# Reading an antibody interface on an AraC-type domain

The binder covers a surface made largely of beta strands and the loops next to them, where aromatic side chains lie among charged ones and exposed backbone. This surface belongs to a bacterial AraC-type arabinose-binding/dimerisation domain-containing protein, and the binder is an antibody Fv.

Target sequence: MLVELGKYKNLSEKDISEILMKEGFKRVYVWEDYPGSYYPEHSHEFYSAHIVLEGEIKIKTSEGEFVFRKGDRFDVEKGEIHSAKIGPKGCRYIVGEK

Starting binder: VH: DVQLKQSGPGLVQPSQSLSITCTVSGFPLADYQIHWVRQSPGKGLEWLGVIFHDNRTTYNAAFISRLTISKDNSKSQVFFKMNSLQANDTGIYYCGRESWMRIIDYWGQGTSVTVSS VL: DIQMTQTTSSLSASLGDRVTISCRASQDIYSFLNWYQQKPDGTVKLLIYYDDRLASGVPSRFSGSGSGTDYSLTISNLEQEDIATYFCQQSYKLPLTFGGGTKLEIK

Backbone model:
Amino acid sequence: MLVELGKYKNLSEKDISEILMKEGFKRVYVWEDYPGSYYPEHSHEFYSAHIVLEGEIKIKTSEGEFVFRKGDRFDVEKGEIHSAKIGPKGCRYIVGEK
Amino acid sequence: DVQLKQSGPGLVQPSQSLSITCTVSGFPLADYQIHWVRQSPGKGLEWLGVIFHDNRTTYNAAFISRLTISKDNSKSQVFFKMNSLQANDTGIYYCGRESWMRIIDYWGQGTSVTVSS
Amino acid sequence: DIQMTQTTSSLSASLGDRVTISCRASQDIYSFLNWYQQKPDGTVKLLIYYDDRLASGVPSRFSGSGSGTDYSLTISNLEQEDIATYFCQQSYKLPLTFGGGTKLEIK
């Protein structure tokens, strides 16, 4: 799992979306998860990037547990097994898929 | 196999409460969100609320004053209670499991509810 | 709230036909659009999720397509078991919202 902490905290939502499009992500959108949301272990048939705009998300992989906040990025590889717990104030993040 | 089985009374008198128990099997209730949806002649399919894995709830604003969703993970049961039923609350009430990103992948068989006027 | 519209409330077709059911959202939902089949006995089954992905066990004669605000469900080679009401539903935001349904009849 690729991780970049704090790299995007001073960028606008539009700037972040443009960065992901230039990196070749075909689908770029804002996702909002509500407090108490939980995604049990799963994987995807695509590569995805996630950049946190607001709130907090905890990601659990075979490599450990990671907490991401505003300006943090984490990418999930195709087939990578992970679970996600949403923080107490929810989480809004930009998603790029390719 | 994933199953959601519903129980509860089919006939309710006006101003009384509706209680439905959704008993789940084939997955650990503690890890999943459970949604409630009803179907009525006047409004079609209408989302009522969700109970999250950690017992937090979010309700449709139209129902928040009279709806309570709770659960007991050790019994694999979700409890739906709606107070002050009126004739326009007549319909079919469903529980449903959220698989991923608010997708309801398995539905209970439905509980048909008639509120006599 | 995001409003979902299915303008066709009922549809008649013959066995073996190809039918398309349309659904429109009041705003962009970024392909977070699901299709459900409700049989006459009231049982509800997920057919399509995330616009075009088949749920487990769903025959390949069902397909979804669309983007932005406009989505469709296509059923090819209609069979007798396809007699049902079909609902679209957006999962992009709470509250979850559904189209009004399209009842499919075989003539």

Every structure and effect described here is computed rather than measured. Binder residues carry H: for the heavy chain or L: for the light chain, and target residues have no prefix. Numbering is sequential along each chain. Each variant is compared with the parent sequence, meaning the best design so far.

## CDR-H2 and CDR-L3

Q: How would H:N55D change the binder's engagement with the target?

A: Predicted engagement is about the same, and the parent sequence stays. Neither asparagine nor aspartate at this CDR-H2 position makes steady contact, which may be why the added charge matters little. Elsewhere, L:S31 loses its hydrogen bond to R27 without evident cost.

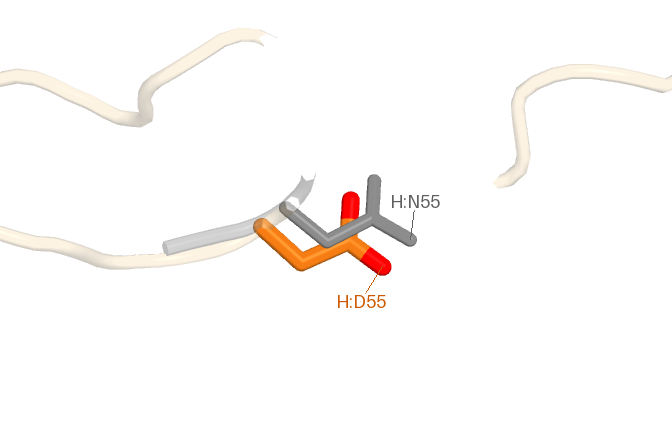
H:N55D is shown with the old side chain gray and the new one orange; target residues, blue in close-ups, are too distant to appear here. The close-ups each come from a single predicted structure, whose polar contacts are dashed; the text follows the consensus of the predictions, so the two can differ.

Q: Does H:R56F make this a weaker binder?

A: Yes, it is predicted to be weaker, and the edit is dropped. Both side chains rest against P35 from CDR-H2, so the contacts do not explain the decline. Arginine's charge or flexibility may suit this spot better than a rigid ring.

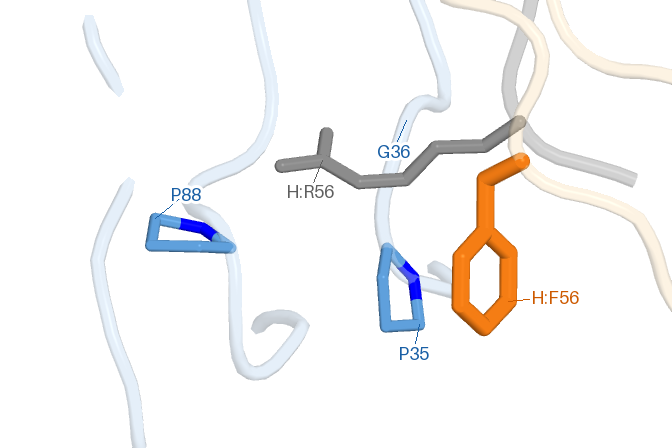
H:R56F is shown with target residues P35, G36 and P88.

Q: What, is the predicted binding consequence of L:K93L?

A: Negligible. The CDR-L3 lysine has no steady partner, and leucine only grazes E32 and Y34, probably too lightly to matter. The edit is not kept.

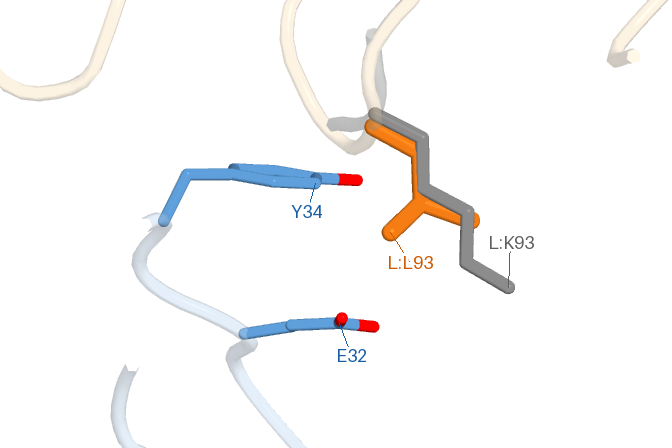
L:K93L is shown with target residues E32 and Y34.

## Around the target's W31 to Y39 stretch

Q: Could H:R102W give the binder a tighter hold?

A: No, the predicted hold is far looser, and the edit is discarded. This CDR-H3 arginine lies against W31, hydrogen-bonds to the E32 backbone and forms a salt bridge with D33. With tryptophan, the binder cannot be placed reliably on the target. A likely reason is that an indole offers packing but cannot replace the charged guanidinium group.

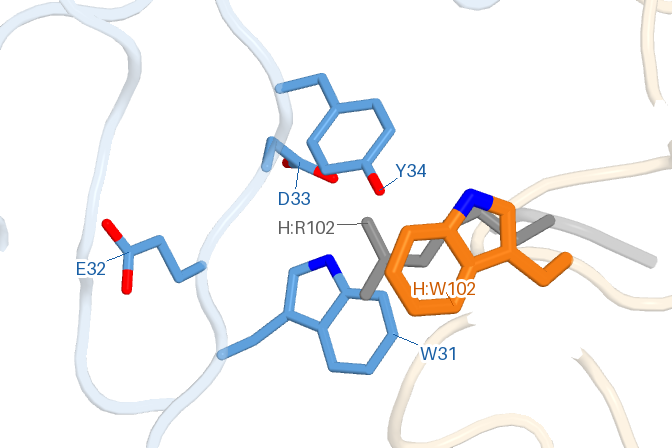
H:R102W is shown with target residues W31, E32, D33 and Y34.

Q: How would H:D31N/L:S91A/L:L94D affect engagement?

A: It greatly weakens predicted engagement and is not carried forward. In the parent sequence, H:D31 in CDR-H1 meets Y38, while in CDR-L3, L:S91 brushes W31 and L:L94 lies against Y34. The variant has no dependable modelled arrangement. Replacing leucine with a carboxylate beside an aromatic ring is a plausible cost, but the three edits cannot be separated.

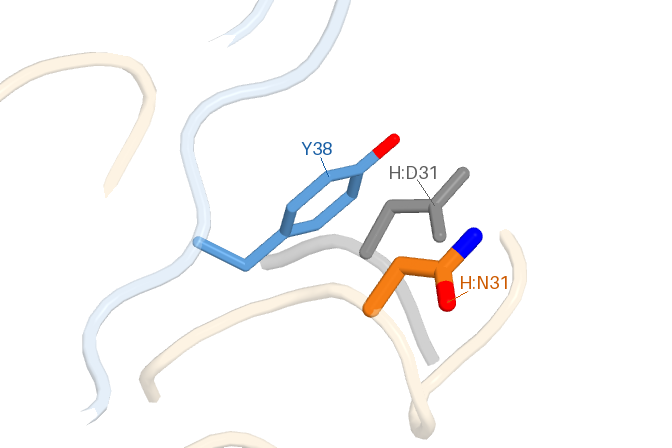
H:D31N is shown with target residue Y38.

Q: Does H:Q33H weaken binding?

A: Yes, modelled binding is weaker, so glutamine stays in CDR-H1. Histidine preserves the hydrogen bond to the Y38 backbone and the contact with S37, but no longer packs against Y38, and H:Y32 loses P40. The flexible amide seems better able to combine hydrogen bonding with packing.

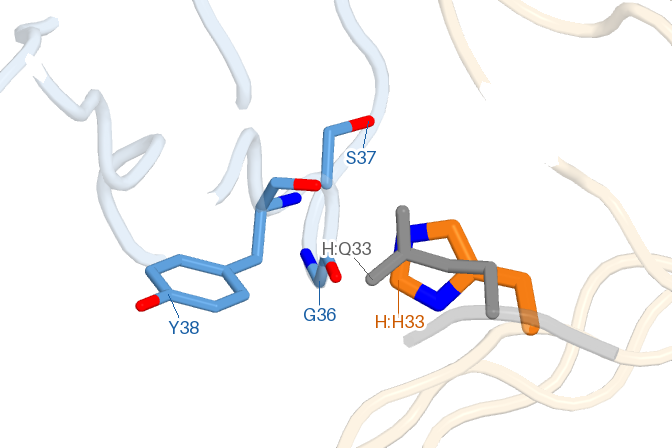
H:Q33H is shown with target residues G36, S37 and Y38.

Q: Which word describes the predicted effect of H:E98V on binding?

A: Decline, and a large one, so the edit is dropped. The CDR-H3 glutamate only skims Y39, yet valine leaves the binder without a reliable placement. So faint a contact does not explain the result. Glutamate may support the loop's shape or a polar environment that a branched hydrocarbon cannot.

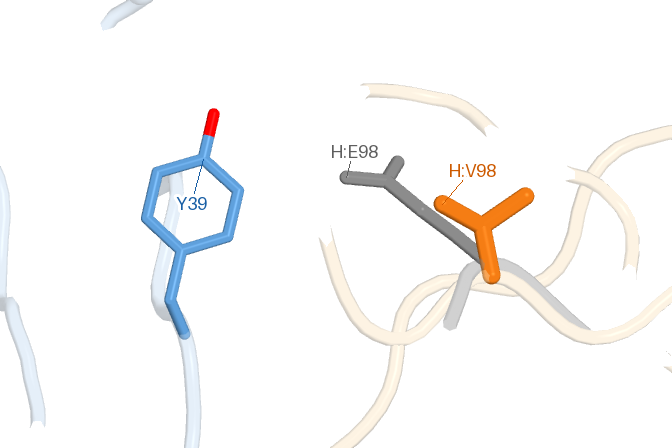
H:E98V is shown with target residue Y39.

Q: Could H:R102N/L:Y92S/L:L94E tighten the hold on the target?

A: No, the computed hold is far looser, and the parent sequence stands. The original residues cover a continuous strip: H:R102 engages W31, E32 and D33, L:Y92 in CDR-L3 meets W31 and hydrogen-bonds to the V30 backbone, and L:L94 contacts Y34. No trustworthy complex emerges for the variant. Lost packing and the lost salt bridge could both contribute, though no edit is isolated.

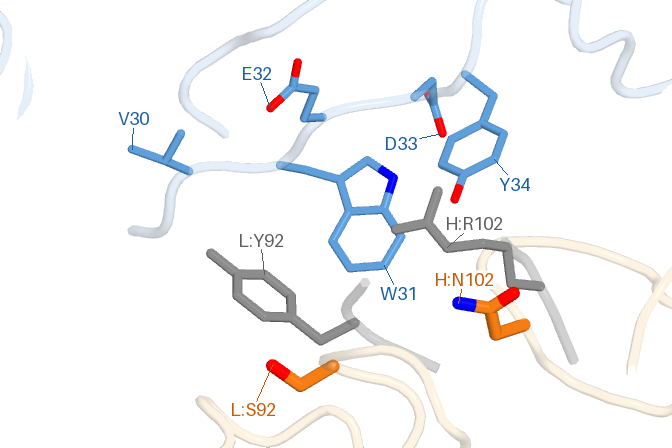
H:R102N/L:Y92S is shown with target residues V30 through Y34.

Q: How would H:M101G alter engagement?

A: It strengthens predicted engagement, and this variant becomes the parent sequence. Methionine in CDR-H3 presses against W31 and Y39, whereas glycine hardly reaches either. The contacts alone do not account for the gain. Methionine may fit awkwardly, or glycine may let the loop settle differently.

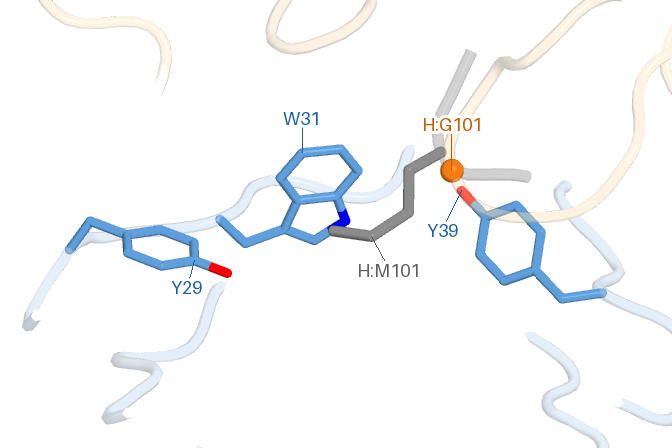
H:M101G is shown with target residues Y29, W31 and Y39.

## CDR-H2 and the surface around G36

Q: Does H:H53L/H:D54N/L:S31E make the binder weaker?

A: Yes, weaker binding is predicted, and none of these edits is kept. In CDR-H2, H:H53L retains packing against Y38 but gives up both packing and a backbone hydrogen bond at G36, while H:D54N loosens its own contact with G36. In CDR-L1, L:S31E trades a hydrogen bond to R27 for a glancing touch, so opposite charges do not guarantee a salt bridge.

Elsewhere, L:Y92 gains packing against V30, but H:D31, H:Y32 and H:Q33 lose theirs against Y38, P40 and S37 respectively. The lost hydrogen bonds may matter, although the cost cannot be assigned to one edit.

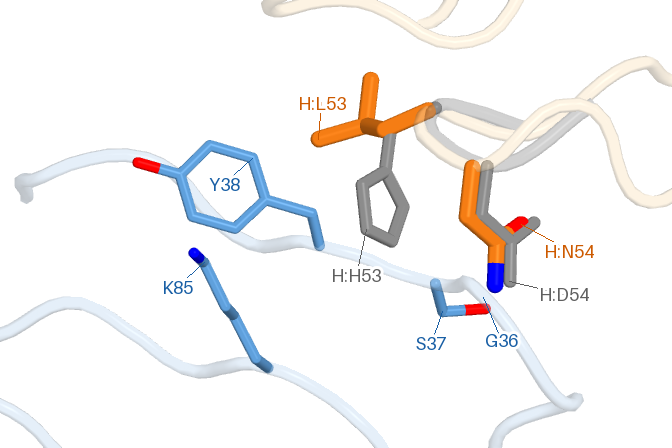
H:H53L/H:D54N is shown with target residues G36, S37, Y38 and K85.

Q: What is H:F52A expected to do for binding?

A: Improvement, by a large margin, and the edit joins H:M101G in the parent sequence. The CDR-H2 phenylalanine contacts Y34, G36 and S37, while alanine reaches only G36. Around it, H:Q33 and H:V50 now pack against Y34, and H:R56 gains P88. Packing is lost between H:D31 and Y38, H:Y32 and P40, and H:H53 and G36.

A reasonable inference is that the bulky ring keeps Y34 from settling against neighbouring binder residues. A side chain can touch the target and still obstruct a better fit.

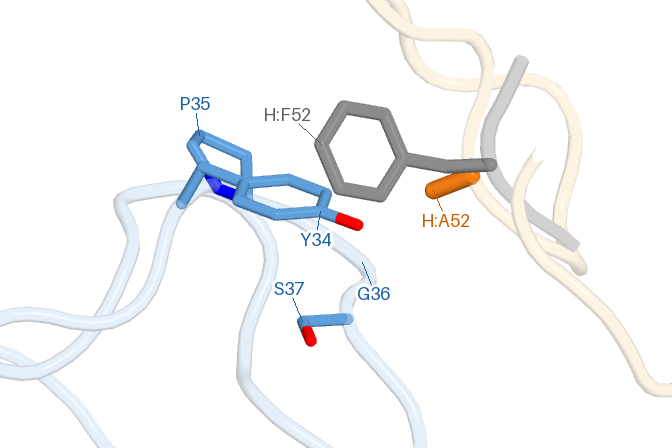
H:F52A is shown with target residues Y34, P35, G36 and S37.

## CDR-H3 and the surface around Y39

Q: Could H:S99K/H:W100P/L:D52S give a tighter hold?

A: Yes, the predicted hold is tighter, and all three edits enter the parent sequence. In CDR-H3, proline at H:100 rests against Y39, as tryptophan does before the edit. Neither H:99 nor the CDR-L2 position L:52 has a steady target contact before or after, so the contacts leave the gain unexplained. Proline restricts the backbone and might steady the loop, but the other edits make the binder more positive and could also contribute.

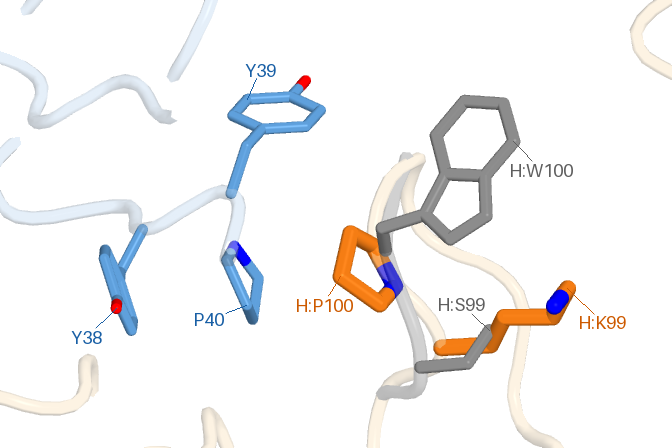
H:S99K/H:W100P is shown with target residues Y38, Y39 and P40.

Q: How would H:G101L change engagement with the target?

A: Modelled engagement is essentially unchanged, so glycine stays. Leucine restores the packing against W31 and Y39 that glycine largely lacks, without a clear benefit. The earlier gain from H:M101G therefore does not show that this position must be tiny. It may reflect something particular to methionine, or to the surroundings before the intervening edits.

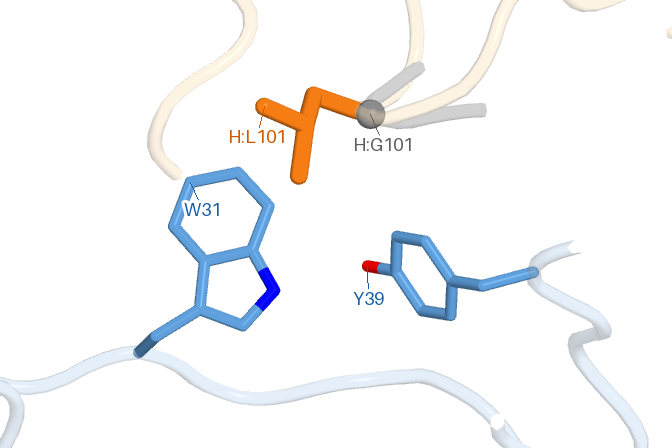
H:G101L is shown with target residues W31 and Y39.

## The light chain along the R27 to W31 strand

Q: Does L:Y30W make this a weaker binder?

A: No, predicted binding is about the same, and tyrosine is retained. Both CDR-L1 residues lie against Y29 and hydrogen-bond to R27 through their own backbone. Tryptophan also reaches V28, but either aromatic ring appears sufficient.

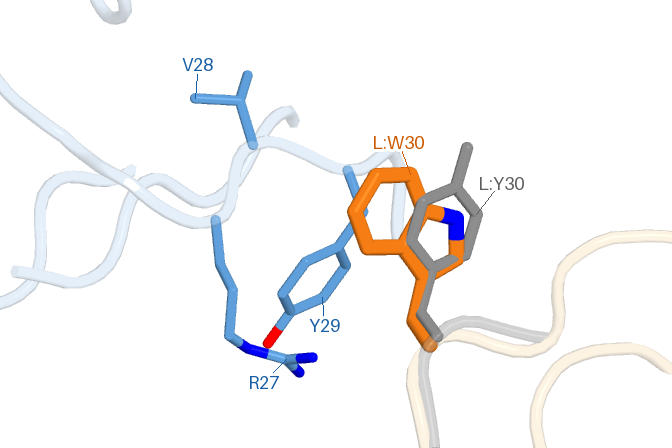
L:Y30W is shown with target residues R27, V28 and Y29.

Q: What verdict sums up the predicted binding consequence of L:S91I?

A: Decline, so serine stays. Both residues only brush W31 from CDR-L3, and the differences appear in the heavy chain. H:Q33 loses S37, H:D54 loses G36, and H:R102 loses its salt bridge with D33. The larger, branched side chain may displace neighbouring loops.

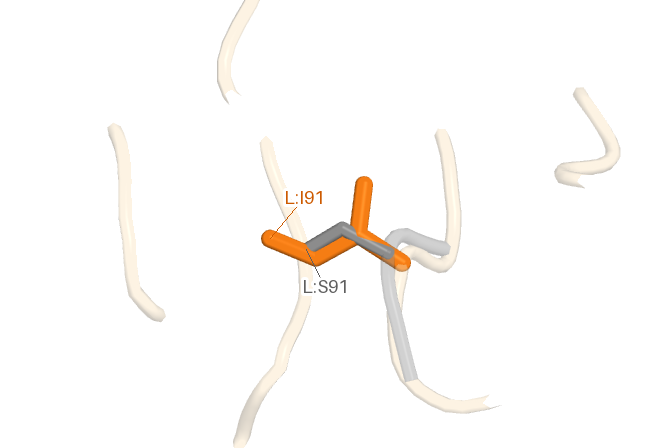
L:S91I is shown with no target residue near enough to be drawn.

## The whole interface

The best design carries H:F52A/H:S99K/H:W100P/H:M101G/L:D52S. It is predicted to bind far better than the starting design, and its interface is modelled with confidence.

Final binder: VH: DVQLKQSGPGLVQPSQSLSITCTVSGFPLADYQIHWVRQSPGKGLEWLGVIAHDNRTTYNAAFISRLTISKDNSKSQVFFKMNSLQANDTGIYYCGREKPGRIIDYWGQGTSVTVSS VL: DIQMTQTTSSLSASLGDRVTISCRASQDIYSFLNWYQQKPDGTVKLLIYYDSRLASGVPSRFSGSGSGTDYSLTISNLEQEDIATYFCQQSYKLPLTFGGGTKLEIK

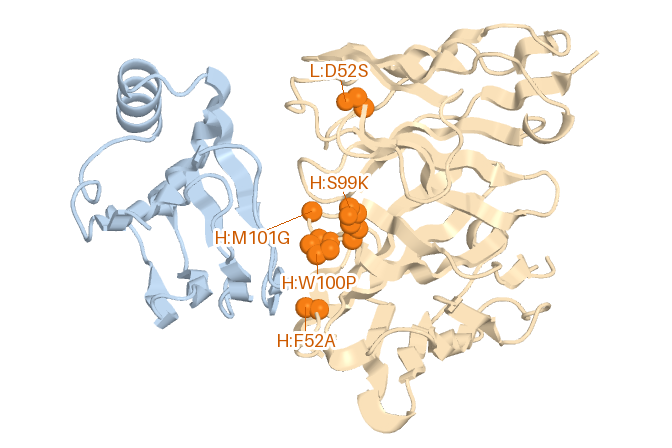
The final complex is shown with the target pale blue, the binder pale orange and the side chains that differ from the start as orange spheres.

Along the R27 to D33 strand, the predictions favor aromatic packing combined with polar contacts. L:Y30 and L:F32 cover Y29, with tryptophan also tolerated at L:30. L:F32 and L:Y92 meet W31, L:Y92 hydrogen-bonds to the V30 backbone, and L:Y50 hydrogen-bonds to R27. Arginine is favored at H:102, where it packs against W31 and Y34, bonds to the E32 backbone and pairs with D33.

Around Y34, the predictions favor leaving room with a small side chain at H:52. In the final model, Y34 contacts H:Q33, H:V50, H:T58 and the hydrophobic L:L94, and hydrogen-bonds to H:E98. Further along, glutamine at H:33 and histidine at H:53 bond to the backbone of Y38 and G36 respectively, while arginine at H:56 lies against P35 and P88. Proline at H:100 covers Y39, and glycine or leucine serves at H:101.

The predictions argue against large aromatics at H:52, H:56 and H:102, histidine at H:33, and branched hydrophobic residues at H:98 and L:91. Acidic residues at L:94 also deserve caution, although they appear only alongside other edits.